The binder covered a surface of the Knr4/Smi1-like domain-containing protein from Bacillales that was built from strands, adjoining loops and a helical stretch, with nonpolar patches set among charged side chains. All structures and outcomes described here came from computation, and none was checked by experiment.

Target sequence: MTRFTETNGPLSMEQIEKFESKHGITLPDQYKGFLQEFNGGRPVPKMFKISDEQGPDIVRLFFGIGDMYGNLDENIKIYEDRLPIGFVPIGNDPGGNLICIGTDEEFAGKIYFWDHEEEPEDPDDMSNVYLIANSFSDFLVQMYENPYT

Starting design, a 66-residue minibinder: GPNPNIISIDEKVRQEFKEILKMDFEESIEEYDKLIRKYYSEIMTEKQIEELIEDMRELLELKNAQ

Predicted complex (target, then binder):
């Protein structure tokens, strides 16, 4: 079971619904469950594979709702004109790349890696985007421990 | 007039980080430490900075093991 440190929760569902209304989004239920219980934090274990070609990465921090360092409101604002439509930044890696969750259509509920080093001029160009899990819970379950510690 | 590209801390960090990734492993960690402190010392606590630097060390170790 994935554990979390440096969490900021719990949140009520009312607080989460107000957040959704503020940004005009509908967050996937599994991710809302995480926000309700933990409201962001650092996962343990934290390693994942972007793809066979791109190799491993780590989650540095999942963002939370509020005014804390690493909050959702601030990151949504920073990236609002740079991410594909329907992508919400929910976490990052040490290099400044993003973990995103899809909220619309065929992307809804899926977890993506957004590579800032390959950022295209057109935010809807998804050439720097990698599908890394089909749901938030699947993403948490697939993460593994650093084999060298 | 045209909307100026406001220089952000994140953009400066991204530009300098590209050069750091070209360095040897130990040099890159030392330069990353300097880079983070240069731009984030008034934004992040010392503990947060140390955690980020350790996370980057772990990531680079993972990539070198590939």
């Amino acid at each position: 079971m994935t554990r979390f440190t440096e969490t900021n929760g719990p949140l009520s569902m009312e607080q989460i619904e107000k957040f959704e209304s503020k940004h005009g989004i509908t967050l996937p239920d599994q991710y809302k469950g995480f926000l309700q219980e933990f409201n962001g934090g650092r996962p343990v274990p934290k390693m994942f594979k972007i793809s066979d070609e791109q190799g491993p990465d780590i989650v540095r921090l999942f963002f939370g709702i509020g005014d804390m360092y690493g909050n959702l409101d601030e990151n949504i604002k920073i990236y609002e004109d740079r991410l594909p439509i329907g992508f919400v930044p929910i976490g990052n890696d040490p290099g400044g790349n993003l973990i995103c969750i899809g909220t619309d259509e065929e992307f809804a509920g899926k977890i993506y890696f957004w590579d800032h080093e390959e950022e295209p001029e057109d935010p809807d160009d998804m050439s720097n985007v990698y599908l890394i899990a089909n749901s938030f819970s699947d993403f948490l379950v697939q993460m593994y421990e650093n084999p060298y510690t | 007039g045209p909307n100026p590209n406001i220089i952000s801390i994140d953009e400066k960090v991204r530009q300098e980080f590209k050069e750091i990734l070209k360095m040897d492993f130990e040099e890159s960690i030392e330069e990353y430490d300097k880079l983070i402190r240069k731009y984030y010392s008034e934004i992040m606590t010392e503990k947060q900075i140390e955690e980020l630097i350790e996370d980057m060390r772990e990531l680079l170790e993972l990539k070198n093991a590939q």

At the start, the binder's third helix made most of the contacts. Its Leu52, Met56 and Leu59 gathered around target Pro94, while Asp55 and Glu58 paired with basic target residues. The second helix reached the Pro94 backbone, and the first lay against target His116 and Glu117. Each trial was compared with the baseline, the best design up to that point.

In trial 1, Y32Q+E51N+D55L+M56F was predicted to bind far worse. In the baseline, binder Asp55 formed salt bridges with target Arg42 and Lys46, and binder Tyr32 hydrogen-bonded to the backbone of target Pro94. Binder Glu51 and Met56 rested on Arg42 and Pro94, respectively. The variant could not be placed reliably on the target. Losing the aspartate's charge was a plausible cause, although no replacement was isolated.

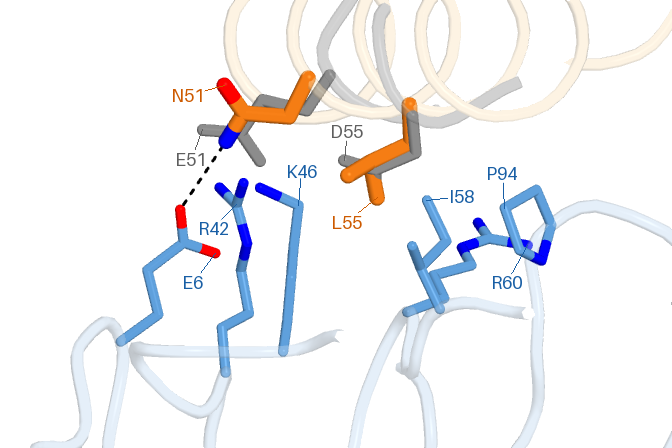
Binder replacements D55L and E51N are shown with target Glu6, Arg42, Lys46 and Pro94, with old side chains in gray, new ones in orange and target residues in blue. These views use one predicted model apiece and draw its polar contacts as dashes; the description keeps to bonds found in a majority of the models.

Trial 2, I7K in the first helix, left predicted binding essentially unchanged. Neither isoleucine nor lysine held a lasting contact with the target, and the starting design remained the baseline.

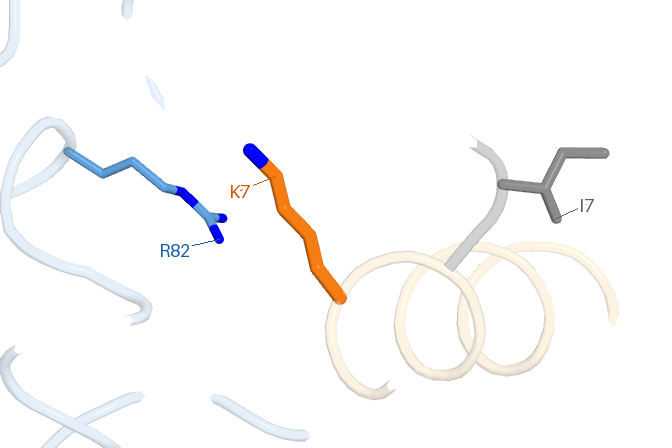
I7K is shown near target Arg82, with the old binder overlaid on the new pose.

E58G, in trial 3, underperformed badly in silico. The third helix gave up its salt bridge from Glu58 to target Lys46, and the glycine backbone hydrogen-bonded to target Asn146 instead. Binder Gln48 and Asp55 lost packing on target Tyr69 and Pro94, respectively, though binder Arg14 gained a hydrogen bond to target Tyr79. The missing charge pair and glycine's tendency to loosen helices may both have contributed.

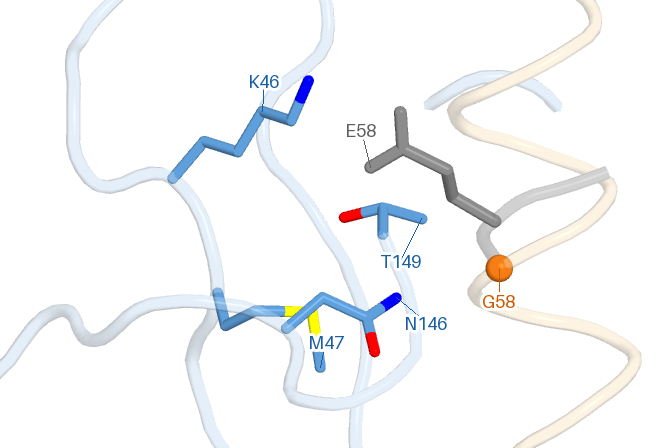
E58G is shown with target Lys46, Met47, Asn146 and Thr149.

Trial 4 combined D10L+F17T+M56L+L62H and was predicted to bind much worse. In the first helix, Leu10 reached target Ile78, which Asp10 had not engaged, while Thr17 lost the phenylalanine's faint contact with target Gly95. Binder Leu56 stayed on target Pro94, and His62 kept the leucine's partners while adding target Asn146. Elsewhere, new polar contacts appeared, but binder Asp55 left target Ile58. A polar histidine may have suited the patch at target Met47 and Pro56 poorly, but the contacts gave no clear explanation.

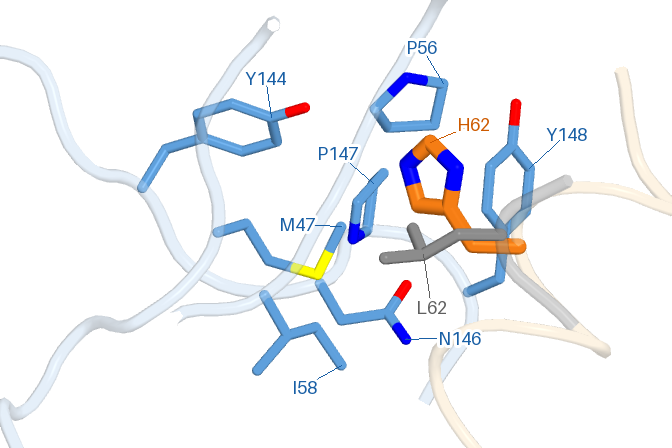
L62H is shown among target Met47, Pro56, Asn146, Pro147 and Tyr148.

With E51Y, trial 5 outperformed the baseline in silico. Glu51, in the third helix, had touched target Arg42 while sitting near the like charge of target Glu6. Tyrosine packed against both, and binder Lys47 gained a salt bridge to Glu6, although binder Lys63 lost its hydrogen bond to the backbone of target Pro56. Relief of repulsion and broader packing probably helped in this background. The E51Y design became the baseline.

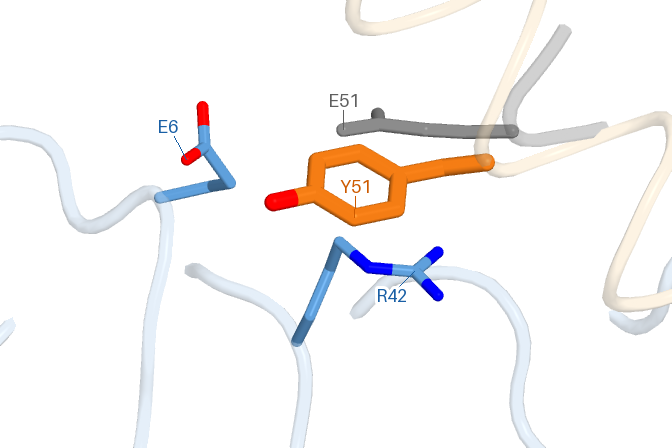
E51Y is shown beside target Glu6 and Arg42.

Trial 6 introduced R14P, which was predicted to bind far worse. Binder Arg14 had hydrogen-bonded to target Tyr79 and leaned on target His116, despite lying near the positive target Arg82. Proline kept no stable contact, and the binder shifted on the target. Because proline lacks the backbone hydrogen that a helix needs, it probably distorted the first helix as well.

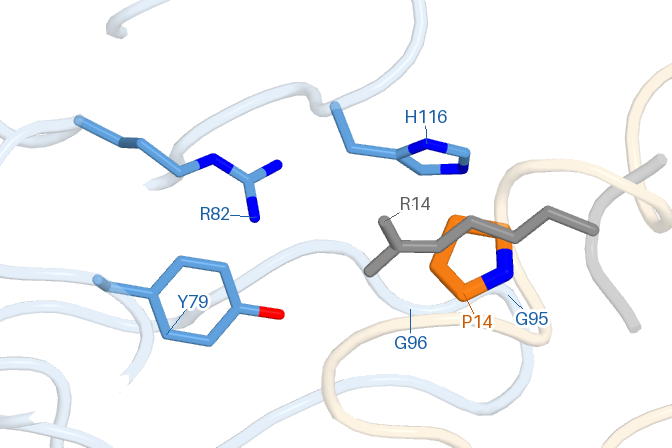
R14P is shown with target Tyr79, Arg82 and His116.

In trial 7, R14Q performed on a par with the baseline in silico and was not retained. Glutamine still lay against target His116, but both the hydrogen bond to target Tyr79 and the repulsion from target Arg82 disappeared. These effects may have cancelled.

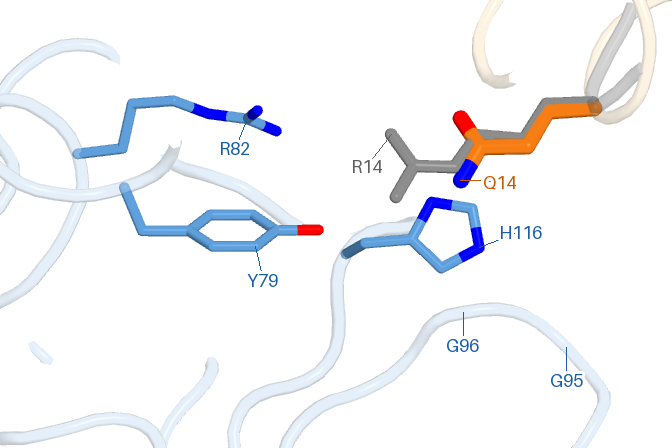
R14Q is shown with target Tyr79, Arg82 and His116.

The I43V+Q48N+E58Q+L62F variant of trial 8 underperformed by a wide margin in silico. At target Tyr69, binder loop residue 43 loosened its contact while Asn48 drew closer. Binder Gln58 exchanged the salt bridge to target Lys46 for a hydrogen bond, and Phe62 kept most of the leucine's partners but lost target Ile58. Hydrogen bonds gained elsewhere did not compensate. As with E58G, the result was consistent with a need for negative charge at position 58, though the other replacements could have shared the blame.

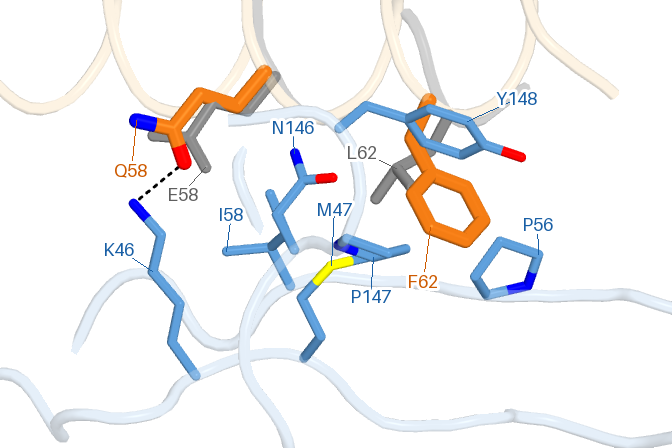
L62F and E58Q are shown with target Lys46, Met47, Pro56, Ile58 and Tyr148.

Trial 9, F17Y, was predicted to bind worse. Neither ring at this first-helix position contacted the target consistently. Binder Asp55 lost its packing on target Pro94, while binder Arg14 gained a hydrogen bond to target His116. Any cost of the added hydroxyl therefore seemed indirect.

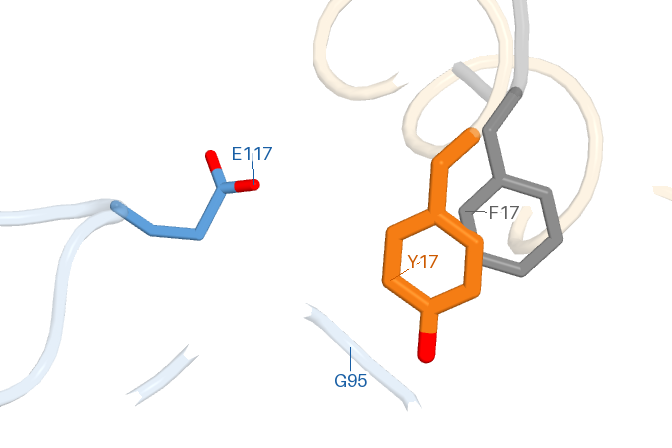
F17Y is shown near target Gly95 and Glu117.

When I7K was applied to the E51Y baseline in trial 10, it made no appreciable difference in silico. Here both side chains lay against target Ile78, and binder Ile6 gained contact with target Glu74. Lysine's hydrocarbon stem could presumably stand in for isoleucine. The baseline was kept.

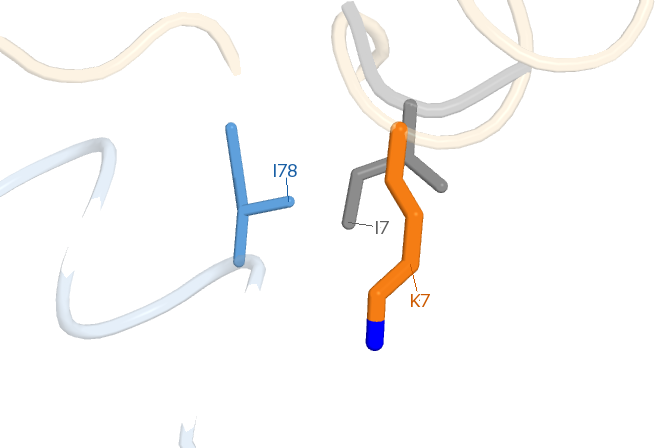
I7K is shown beside target Ile78.

In trial 11, P2L+I43T+E58Q+L59P was predicted to bind far worse. Binder loop residues Pro2 and Ile43 had touched target Glu74 and Tyr69, respectively; binder Glu58 had paired with target Lys46, and Leu59 had covered target Asp57 and Pro94. No dependable bound arrangement emerged for the variant. A proline within the main contact helix was the likeliest culprit, perhaps compounded by the lost charge beside it.

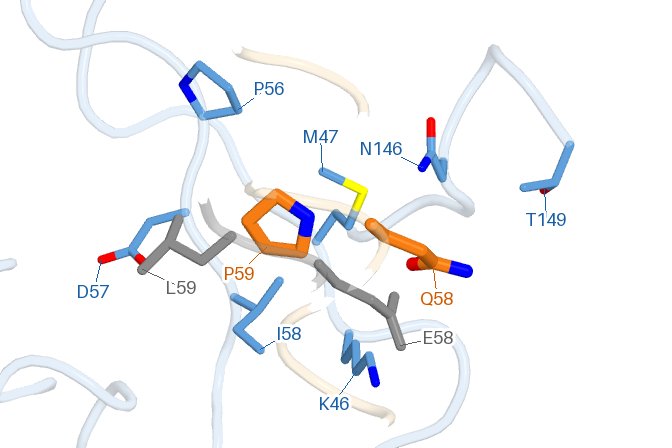
L59P and E58Q are shown with target Lys46, Asp57, Ile58 and Asn146.

Trial 12, P2N+Y39G+I43V+K63R, strongly underperformed in silico. Binder Asn2 let go of target Glu74, and Val43 only grazed target Tyr69. Binder Arg63 hydrogen-bonded to the backbone of target Pro56, which lysine had merely brushed, but binder Asp55 slipped off target Pro94. Position 39 had no persistent target contact before or after, so any harm from glycine there probably came through weakening the second helix.

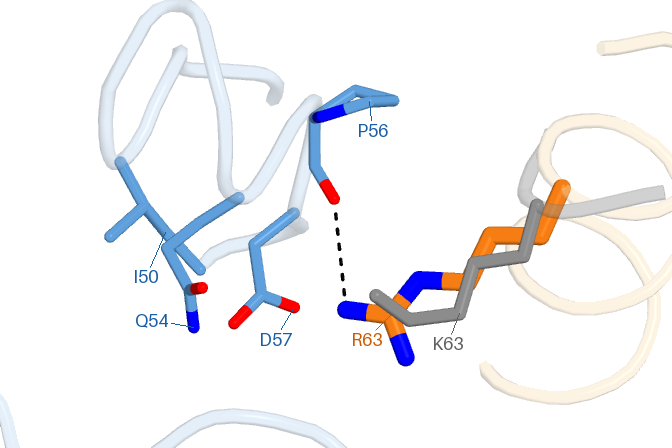
K63R is shown with target Gln54, Pro56 and Asp57.

K63Q, in trial 13, was predicted to bind about as well as the baseline and was not adopted. Lysine had skimmed target Gln54 and Pro56, and glutamine skimmed only Pro56. This side chain near the end of the third helix appeared to contribute little.

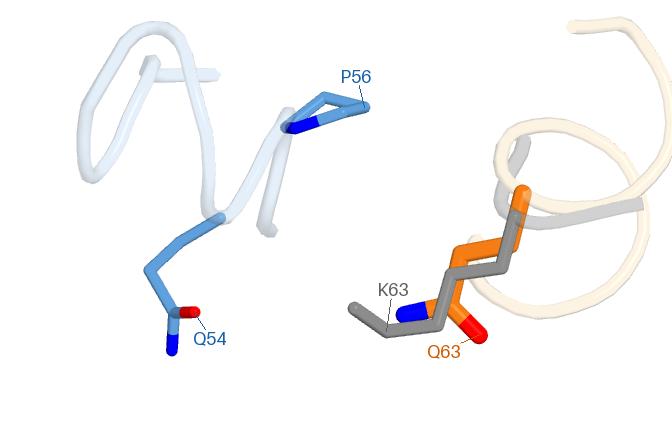
K63Q is shown with target Gln54 and Pro56.

Trial 14 combined I7K+D10I+R14Q+M56G and was predicted to bind better. Binder Lys7 stayed on target Ile78, and Ile10 joined it, supplying nonpolar contact that aspartate had not. Binder Gln14 kept the contacts with target Tyr79 and His116, and also hydrogen-bonded to target Arg82 and the backbone of target Gly96. A like-charge encounter with Arg82 had thus become a favorable one. Binder Ile6, Phe17 and Lys18 also gained packing along the first helix. In the third, Gly56 all but lost the methionine's contact with target Pro94, and Leu62 and Ala65 left target Tyr148.

Since I7K and R14Q had each been neutral alone, the gain probably involved D10I, M56G or cooperation among the replacements, perhaps through closer seating of the first helix. All four were carried into the new baseline.

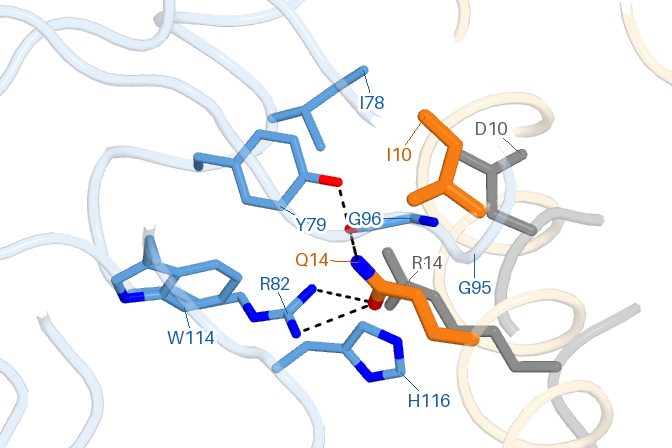
R14Q and D10I are shown with target Ile78, Tyr79, Arg82, Gly96 and His116.

The reversion Y51E, in trial 15, roughly matched the baseline in silico. Glutamate again sat near the like charge of target Glu6, the ring's packing on target Glu6 and Arg42 vanished, and binder Lys47 lost its salt bridge. The contacts did not explain why this cost so little; the tyrosine's earlier benefit apparently depended on the rest of the design. Tyr51 stayed in the baseline.

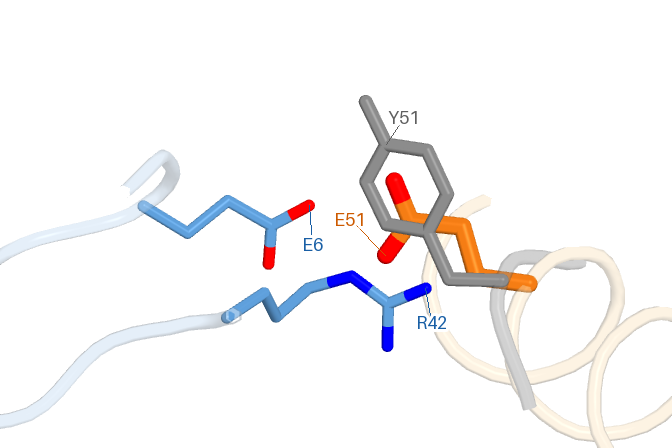
Y51E is shown beside target Glu6 and Arg42.

Trial 16, A65L, produced no real change in predicted binding and was not kept. Leucine reached target Tyr148, which alanine no longer engaged, but this contact at the tip of the third helix was perhaps too peripheral to matter.

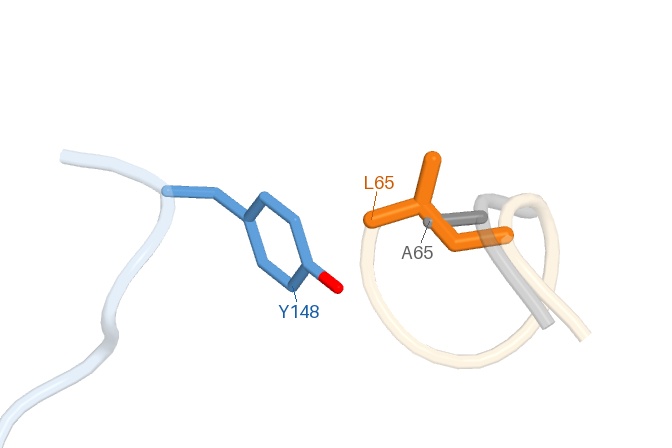
A65L is shown with target Tyr148.

The best design overall was that of trial 14, which carried I7K+D10I+R14Q+E51Y+M56G. It was predicted to bind far better than the starting design, and its interface was modelled with confidence.

Final sequence: GPNPNIKSIIEKVQQEFKEILKMDFEESIEEYDKLIRKYYSEIMTEKQIEYLIEDGRELLELKNAQ

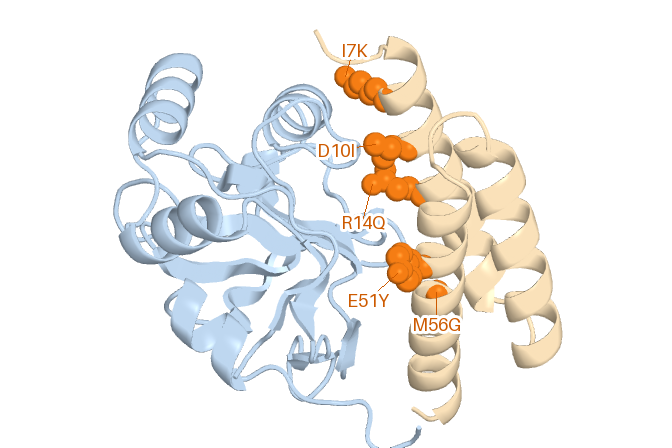
The whole final complex is shown with the target in pale blue, the binder in pale orange and the side chains that differ from the start as orange spheres.

Taken together, the predictions favored an intact third helix with acidic side chains at binder positions 55 and 58, facing the basic patch of target Arg42 and Lys46; the evidence was most direct for Glu58. Around them, the best design kept leucines at 52 and 59 on target Pro94 and at 62 on target Met47 and Pro56. Binder Tyr32 held the Pro94 backbone, and nonpolar loop residues 43 and 44 covered target Tyr69. In the first helix, the favored combination set a nonpolar residue 10 against target Ile78 and a neutral hydrogen-bonding residue 14 beside target Tyr79 and Arg82. Tyrosine at 51 helped in one background only, positions 7, 63 and 65 tolerated the single replacements tried, and position 56 needed no large side chain in the final combination. The predictions argued against proline in the contact helices, removal of the charge at 58, and tyrosine in place of binder Phe17.